# Reshaping a minibinder against a DinB-like domain

The target is a DinB-like domain-containing protein, though the sequence used here may be only one domain of it.

Target sequence: MSTGKDYKKIQQIVLAYQNKLKELEEDRFLETPAIGGWSYSEVYFHIFDSSILSLKQLTCAITGQGEQKPTAFIVKLILFMGSLPPGRKYKAPKRLVERLKKISKTEAVALMDDFVKQLEKDALLLPNADKGLKMPHPRFGYLNAFQWLRFIRIHLNHHLQQLHRIDQSYLR

The binder is a helical minibinder of 74 residues.

Starting binder sequence: SFKGLSPREAAFLTAFQLRVLDKMAAIAQERGDRPLYDKVMRVKGKVEANPEDPVVQAQFEAVTDQVIAMIEAD

Structure prediction before any mutation:
Amino acid sequence: MSTGKDYKKIQQIVLAYQNKLKELEEDRFLETPAIGGWSYSEVYFHIFDSSILSLKQLTCAITGQGEQKPTAFIVKLILFMGSLPPGRKYKAPKRLVERLKKISKTEAVALMDDFVKQLEKDALLLPNADKGLKMPHPRFGYLNAFQWLRFIRIHLNHHLQQLHRIDQSYLR
Amino acid sequence: SFKGLSPREAAFLTAFQLRVLDKMAAIAQERGDRPLYDKVMRVKGKVEANPEDPVVQAQFEAVTDQVIAMIEAD
């Protein structure tokens, strides 16, 4: 999938997050599901907070701050397939888990707006980014700017599906 | 790699690699690249027959890198 397709897909996924947020009442947004796990609020915080952090790494790669390091073959496969390998459990880095908190719907809108604004700036520069210049991801190692963009898409979609699972928990 | 995998884990990895090869074949077909399509299908046959063979695995990695590099050049 080309860089233009990843950017367009991210825009579509963010629109889905925005529309979902509009449908949720504040109390339901903040509520911890009876089955346990994250509230909608915590999912929104996590995915947009972590995506903003990922964009900082992407921006560094675009602006020439990266290193010339290889990307592991398994990571190339993940990015090529557009999904995490099935049958494995992936834990968020401890530093991201420690950041987790509930936020208001208004704060979620602000995070989404911050993400979109930074993404738009980076998208203008991205066509000329050096594919050899890479910035580290704590789990996947060194990714160039295009690989960071694809990771952001995959991660956004992953947590969008988590929102669907929370929806299902309330239908029972 | 297949090192240390149970039979179930090895079958799962093989199935994943076959899905990768199917996606690469579809890309080659969409681009009208018959030599690449034929190469991908030959490697697919080898993975089906001898998934744990180190030579077969090296061929899988090489054709995958070729397809990824081609897409990134576009």
């Amino acid at each position: 999938m080309s860089t233009g397709k990843d950017y367009k897909k991210i825009q579509q996924i963010v629109l889905a997050y925005q529309n979902k947020l509009k449908e949720l009442e504040e109390d339901r947004f903040l509520e911890t599901p009876a089955i346990g796990g994250w509230s909608y609020s915590e999912v929104y915080f996590h995915i947009f907070d972590s995506s903003i952090l990922s964009l900082k790494q992407l921006t560094c790669a675009i602006t020439g701050q990266g290193e010339q390091k290889p990307t592991a073959f398994i990571v190339k496969l993940i990015l090529f397939m557009g999904s995490l390998p099935p049958g494995r459990k992936y834990k968020a880095p401890k530093r991201l888990v420690e950041r987790l908190k509930k936020i208001s719907k208004t704060e979620a809108v602000a995070l989404m707006d911050d993400f979109v604004k930074q993404l738009e700036k980076d998208a203008l520069l991205l066509p000329n980014a050096d594919k050899g210049l890479k910035m580290p991801h704590p789990r996947f190692g060194y990714l160039n700017a295009f690989q960071w963009l694809r990771f952001i898409r995959i991660h956004l979609n992953h947590h969008l599906q988590q929102l669907h699972r929370i929806d299902q928990s309330y239908l029972r | 790699s297949f090192k240390g995998l149970s039979p179930r884990e090895a079958a799962f990895l093989t199935a994943f690699q076959l899905r990768v090869l199917d996606k690469m074949a579809a890309i080659a077909q969409e681009r009208g690249d018959r030599p690449l399509y034929d190469k991908v299908m030959r490697v697919k046959g080898k993975v089906e027959a001898n998934p744990e063979d180190p030579v077969v695995q090296a061929q899988f990695e090489a054709v995958t890198d070729q397809v990824i590099a081609m897409i990134e050049a576009d």

The site centers on a largely hydrophobic stretch of target helix that carries F73, I74, L77, I78, F80 and M81, along with the positively charged K76. The target's K131 and F146 lie toward the edge. The starting binder meets this surface with its first and third helices, and each trial edits the running best, the best design so far. Every structure and every statement about binding here comes from computation, with no experimental measurement behind it.

1. What happens with F60A, in the binder's third helix? The design is predicted to bind more tightly. F60 rests against the target's F73 and L77, while the much smaller alanine reaches only F73. Over in the first helix, binder L13 picks up target I74, and binder F16 gains I74 and I78. There are costs, including the hydrogen bond from binder K23 to the backbone of target F80. A plausible reading is that removing the ring lets the binder settle differently, bringing its first helix onto more hydrophobic surface. F60A enters the running best.

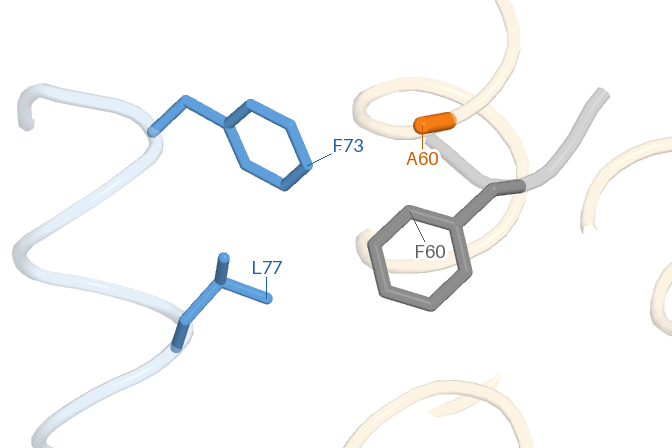
F60A beside target F73 and L77, with the old side chain in gray, the new one in orange and the target's residues in blue. Dashes in these pictures mark polar contacts in a single prediction; only those that persist from model to model count as bonds in the text.

2. How does I68V, further along the same helix, compare? Predicted affinity is about the same. In the running best, I68 only grazes the target's K76 and F80. Valine, one carbon smaller, still brushes F80, and binder F12 gains a contact with target P86. A side chain so lightly engaged probably has little to lose from a small trim. The edit is not kept.

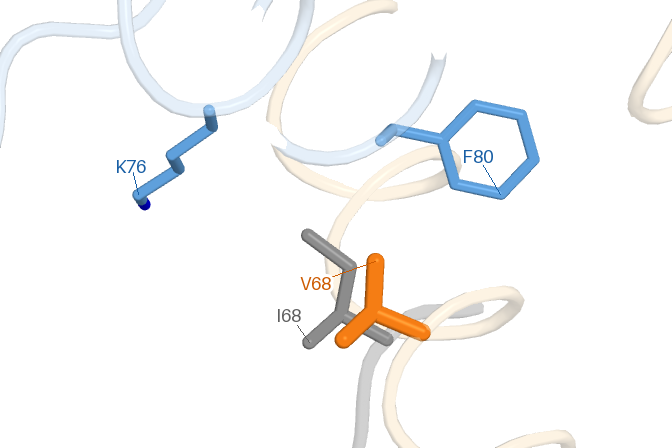
The I68V edit, shown with target K76 and F80.

3. What do F12V and K23R do together in the first helix? They leave predicted binding essentially unchanged. Binder F12 lies against G87 in a target loop, whereas valine just skims P86 and R88. Arginine at 23 covers F80 and M81 as lysine does, in keeping with their shared long, flexible stems. Binder V67 loses touch with F80. The pair appears to be tolerated, though small opposing effects could be hidden, and neither edit is carried forward.

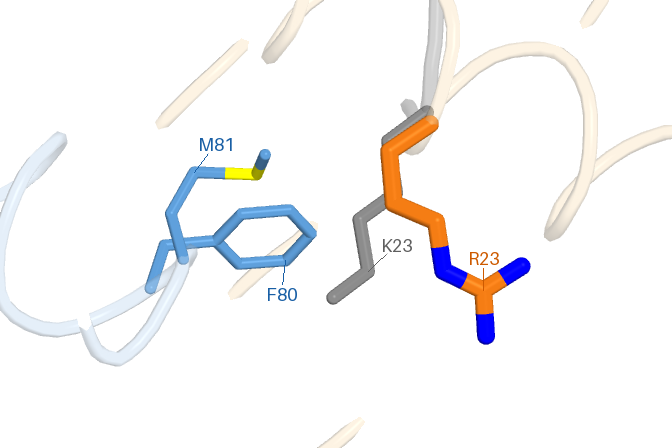
The K23R edit, shown with target F80 and M81.

4. What is the effect of V20W, in the first helix? The design is predicted to bind far more weakly. Binder V20 sits against the target's L77, F80 and M81, at the heart of the hydrophobic patch. With tryptophan there, no reliable bound arrangement emerges, so there are no new contacts to read. The likely explanation is size: tryptophan suits a greasy surface chemically, but its rigid double ring needs much more room than valine. The running best stands.

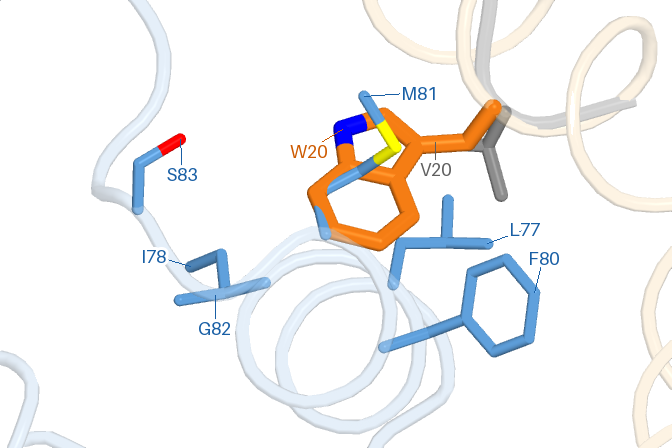
V20W laid onto the earlier design's pose, with target L77, I78, F80, M81, G82 and S83.

5. How does the binder fare with V20L and A60L? Predicted affinity is lower. Each leucine touches the same target residues as the side chain it replaces: L77, F80 and M81 from position 20, and F73 from position 60. The binder makes new contacts with P86, L84 and F80, but its L13 loses I74, and its F16 loses I74 and I78. Those are the very contacts that arrived with F60A. Added bulk may be shifting the first helix away again, although the effect cannot be assigned to either leucine alone. Both edits are dropped.

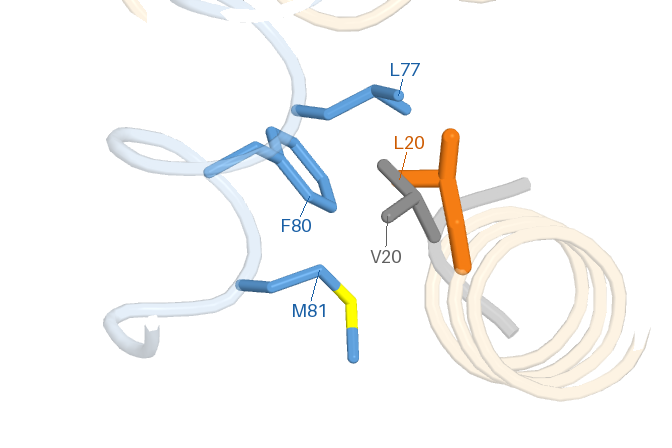
The V20L edit, shown with target L77, F80 and M81.

6. What comes of pairing F16L with V20N? Predicted binding is much weaker. In the running best, binder F16 spreads across the target's I74, L77, I78, M81 and P85, and V20 sits beside it, a helical turn away. The variant cannot be placed on the target with confidence. Leucine offers less surface than the aromatic ring, and asparagine brings a polar amide to a spot where the nearby side chains offer it little hydrogen bonding. Either edit, or both, could be responsible, and neither is kept.

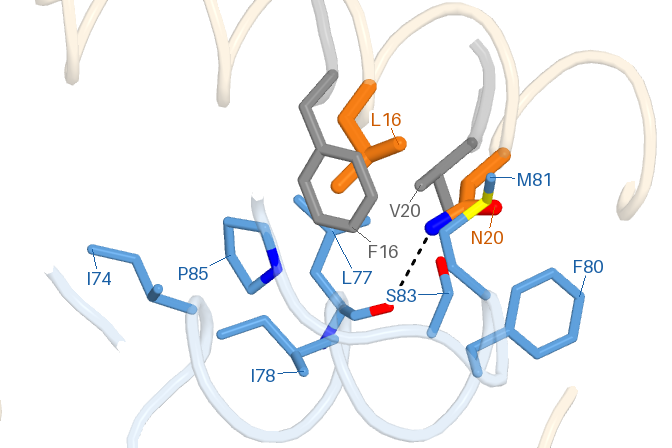
The F16L and V20N edits, shown with target I74, L77, I78, F80, M81, S83 and P85.

7. What happens with V20G? This design is predicted to bind more tightly. Glycine has no side chain and makes only glancing contact with the L77, F80 and M81 that valine leans on. Around it, however, binder K23 recovers its hydrogen bond to the backbone of target F80, binder E61 settles against K76, and binder I68 closes on F80. Glycine usually costs a helix some stability, but here the space it frees seems to let the two proteins fit more closely. That reading agrees with the lower predicted affinity of every variant with a larger residue at 20. V20G joins F60A in the running best.

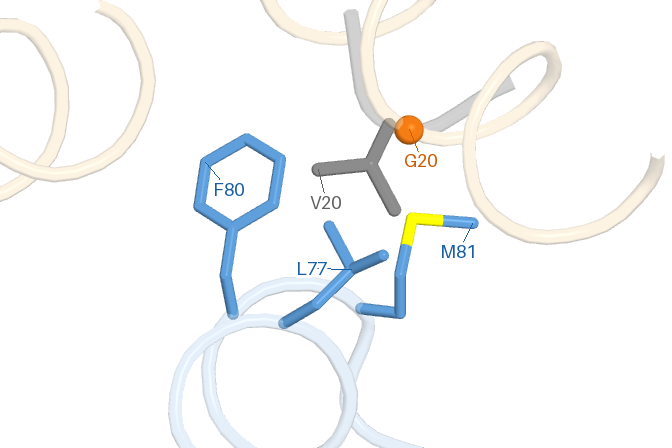
The V20G edit, shown with target L77, F80 and M81.

8. What do I27V and E72F change? Predicted affinity holds roughly steady. Binder I27, in the first helix, touches target F80, and the shorter valine keeps no consistent contact with the target. Near the end of the third helix, E72 forms a salt bridge with target K131. Phenylalanine gives that up and instead lies against K131 and F146, while binder F16 loses P85. Gains and losses may be canceling, but the paired edits leave that open. The running best stays as it is.

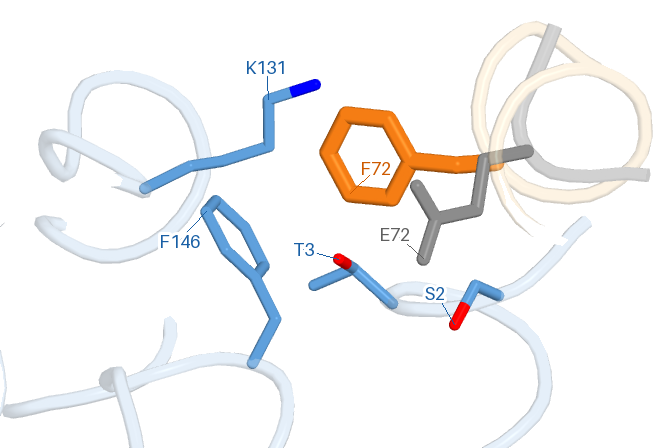
The E72F edit, shown with target S2, T3, K131 and F146.

9. How does E61Q, in the third helix, play out? The binder is predicted to bind more weakly. Its E61 lies against target F73 and K76 and forms a salt bridge with the lysine. Glutamine has nearly the same shape but no charge, and it retains only F73. Binder I68 gains K76, but F16 loses I74, K23 loses M81 and A60 loses F73. Because the edit changes so little besides charge, it suggests that the salt bridge helps hold the binder in position. E61 stays.

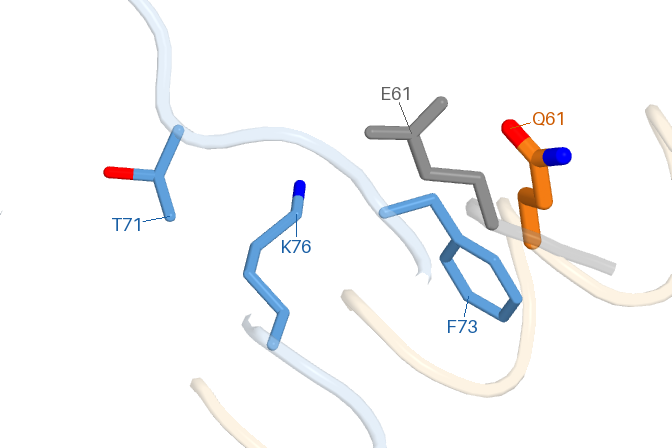
The E61Q edit, shown with target T71, F73 and K76.

10. What follows from V67I and I71N, both in the third helix? There is no appreciable change in predicted affinity. Binder V67 and I71 both rest on target F80. The slightly larger isoleucine at 67 keeps that contact, while the polar asparagine at 71 only brushes the ring. Position 71 may be peripheral enough to accept a polar residue, or the extra carbon at 67 may compensate. Neither edit is adopted.

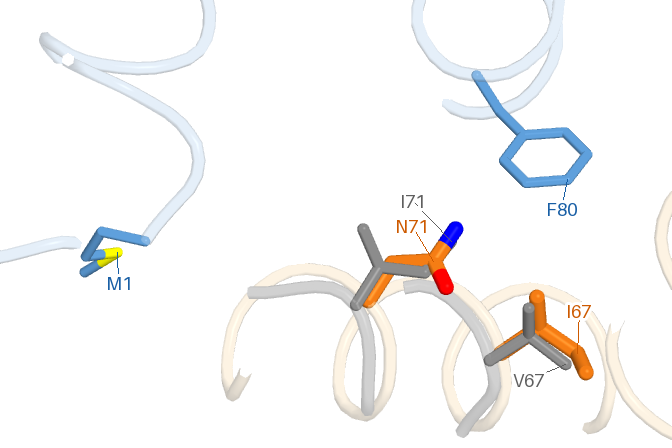
The V67I and I71N edits, shown with target M1 and F80.

11. What does M24W do in the first helix? Predicted affinity is far lower. Binder M24 touches target F80, and tryptophan reaches both F80 and L77. Yet binder K23 loses its hydrogen bond to the F80 backbone and its contact with M81, and binder E61 no longer lies against K76. The large ring probably props the interface open where flexible methionine can fit in, undoing part of what came with V20G. A side chain can touch more of the target and still worsen the modelled fit. M24 remains.

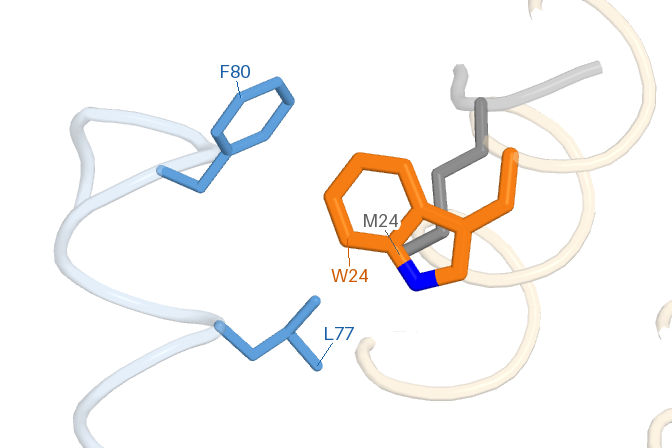
The M24W edit, shown with target L77 and F80.

12. How do L13R and E72M fare together? The design is predicted to bind more tightly. Arginine at 13, in the first helix, keeps leucine's contact with target I74, though it brings a positive charge close to the target's K89. Methionine at 72 exchanges the salt bridge to K131 for hydrophobic contact with F146. Elsewhere, binder F16 loses P85 and binder K23 loses M81. The F146 contact might help, but phenylalanine reached it too in trial 8, alongside I27V, with no net gain. The contacts do not clearly explain this result, and neither edit can be credited alone. Both pass into the running best.

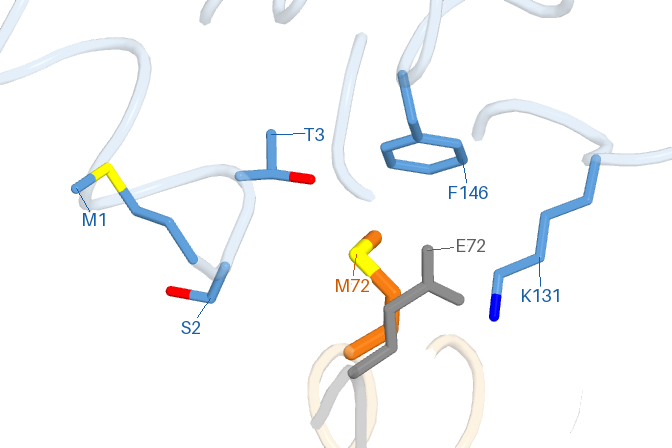
The E72M edit, shown with target M1, S2, T3, K131 and F146.

13. What is the result of E61M? Predicted affinity is lower. Methionine keeps glutamate's contact with target F73 but loses both the packing and the salt bridge with K76. Binder A60 also comes off F73, and binder V67 comes off F80. Binder R13 is no longer close to the like charge of K89, but any relief is evidently too small. A polar and a hydrophobic replacement have now both weakened predicted binding, which points to the negative charge as the feature that matters at 61. The edit is discarded.

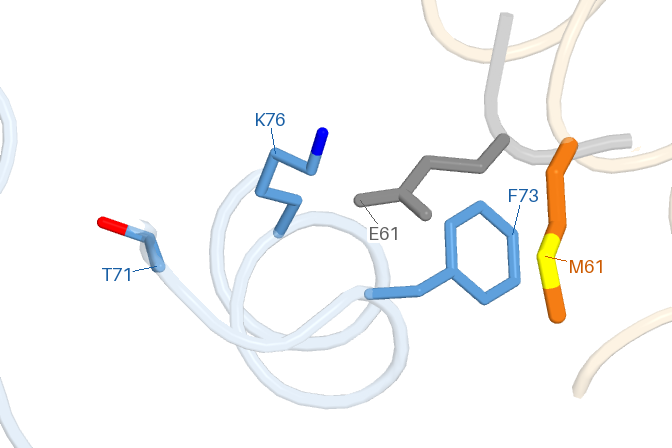
The E61M edit, shown with target T71, F73 and K76.

14. What about D65R, a turn further along the third helix? The binder is predicted to bind much more weakly. Its D65 forms a salt bridge with target K76, the same lysine that E61 engages. With arginine, the prediction yields no trustworthy complex. The edit removes an attraction and puts a longer, positive side chain beside a positive partner, so repulsion is a likely cause, perhaps with some crowding. D65 is retained.

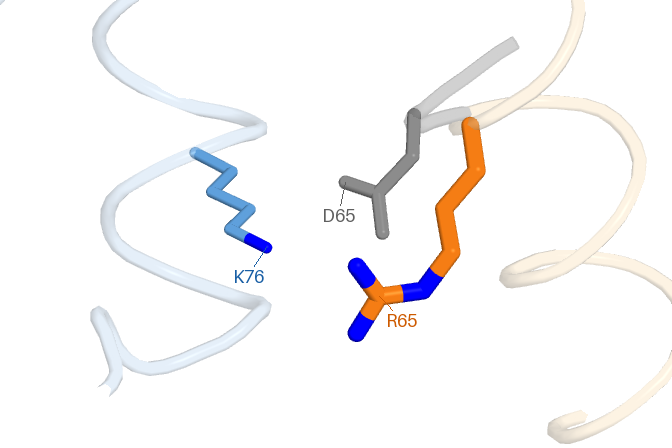
The D65R edit, shown with target K76.

15. What difference does M72Y make? Predicted binding is about the same. Binder M72 touches target F146, whereas tyrosine lies against M1 and S2 at the start of the target's chain. This position at the rim seems able to trade one patch of surface for another with little consequence. The running best keeps its methionine.

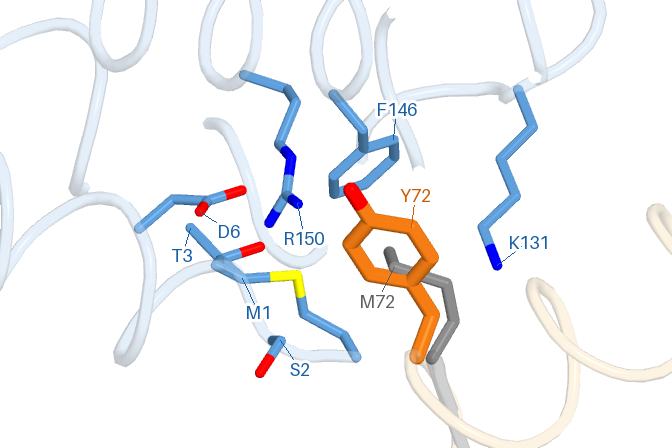
The M72Y edit, shown with target M1, S2, T3, D6, K131, F146 and R150.

The best design overall comes from trial 12 and carries L13R, V20G, F60A and E72M. It is predicted to bind far more tightly than the starting binder, and its interface is modelled with confidence.

Final binder sequence: SFKGLSPREAAFRTAFQLRGLDKMAAIAQERGDRPLYDKVMRVKGKVEANPEDPVVQAQAEAVTDQVIAMIMAD

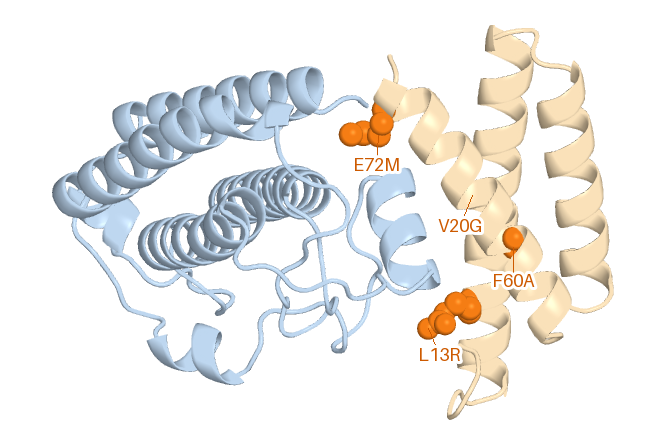
The whole final complex, with the target in pale blue, the binder in pale orange and the side chains that differ from the start as orange spheres.

For this target, the predictions favor a close hydrophobic fit along its exposed helix. Binder F16 covers the target's I74, L77, I78 and M81, and an aromatic ring there is worth keeping, although it was never edited alone. Binder K23, M24, I27, V67, I68 and I71 surround target F80, with K23 also hydrogen bonding to its backbone. That fit appears to need very small residues at binder positions 20 and 60, where glycine and alanine each raise predicted affinity. The predictions also favor acidic side chains at 61 and 65, both paired with target K76.

There is more latitude at the binder's rim. Methionine and tyrosine fare alike at 72, valine can stand in at 68, and positions 12, 13, 27 and 71 accept changes, at least in the combinations tried. The changes to avoid, by these predictions, are added bulk at 20, tryptophan at 24, a neutral residue at 61 and a positive one at 65.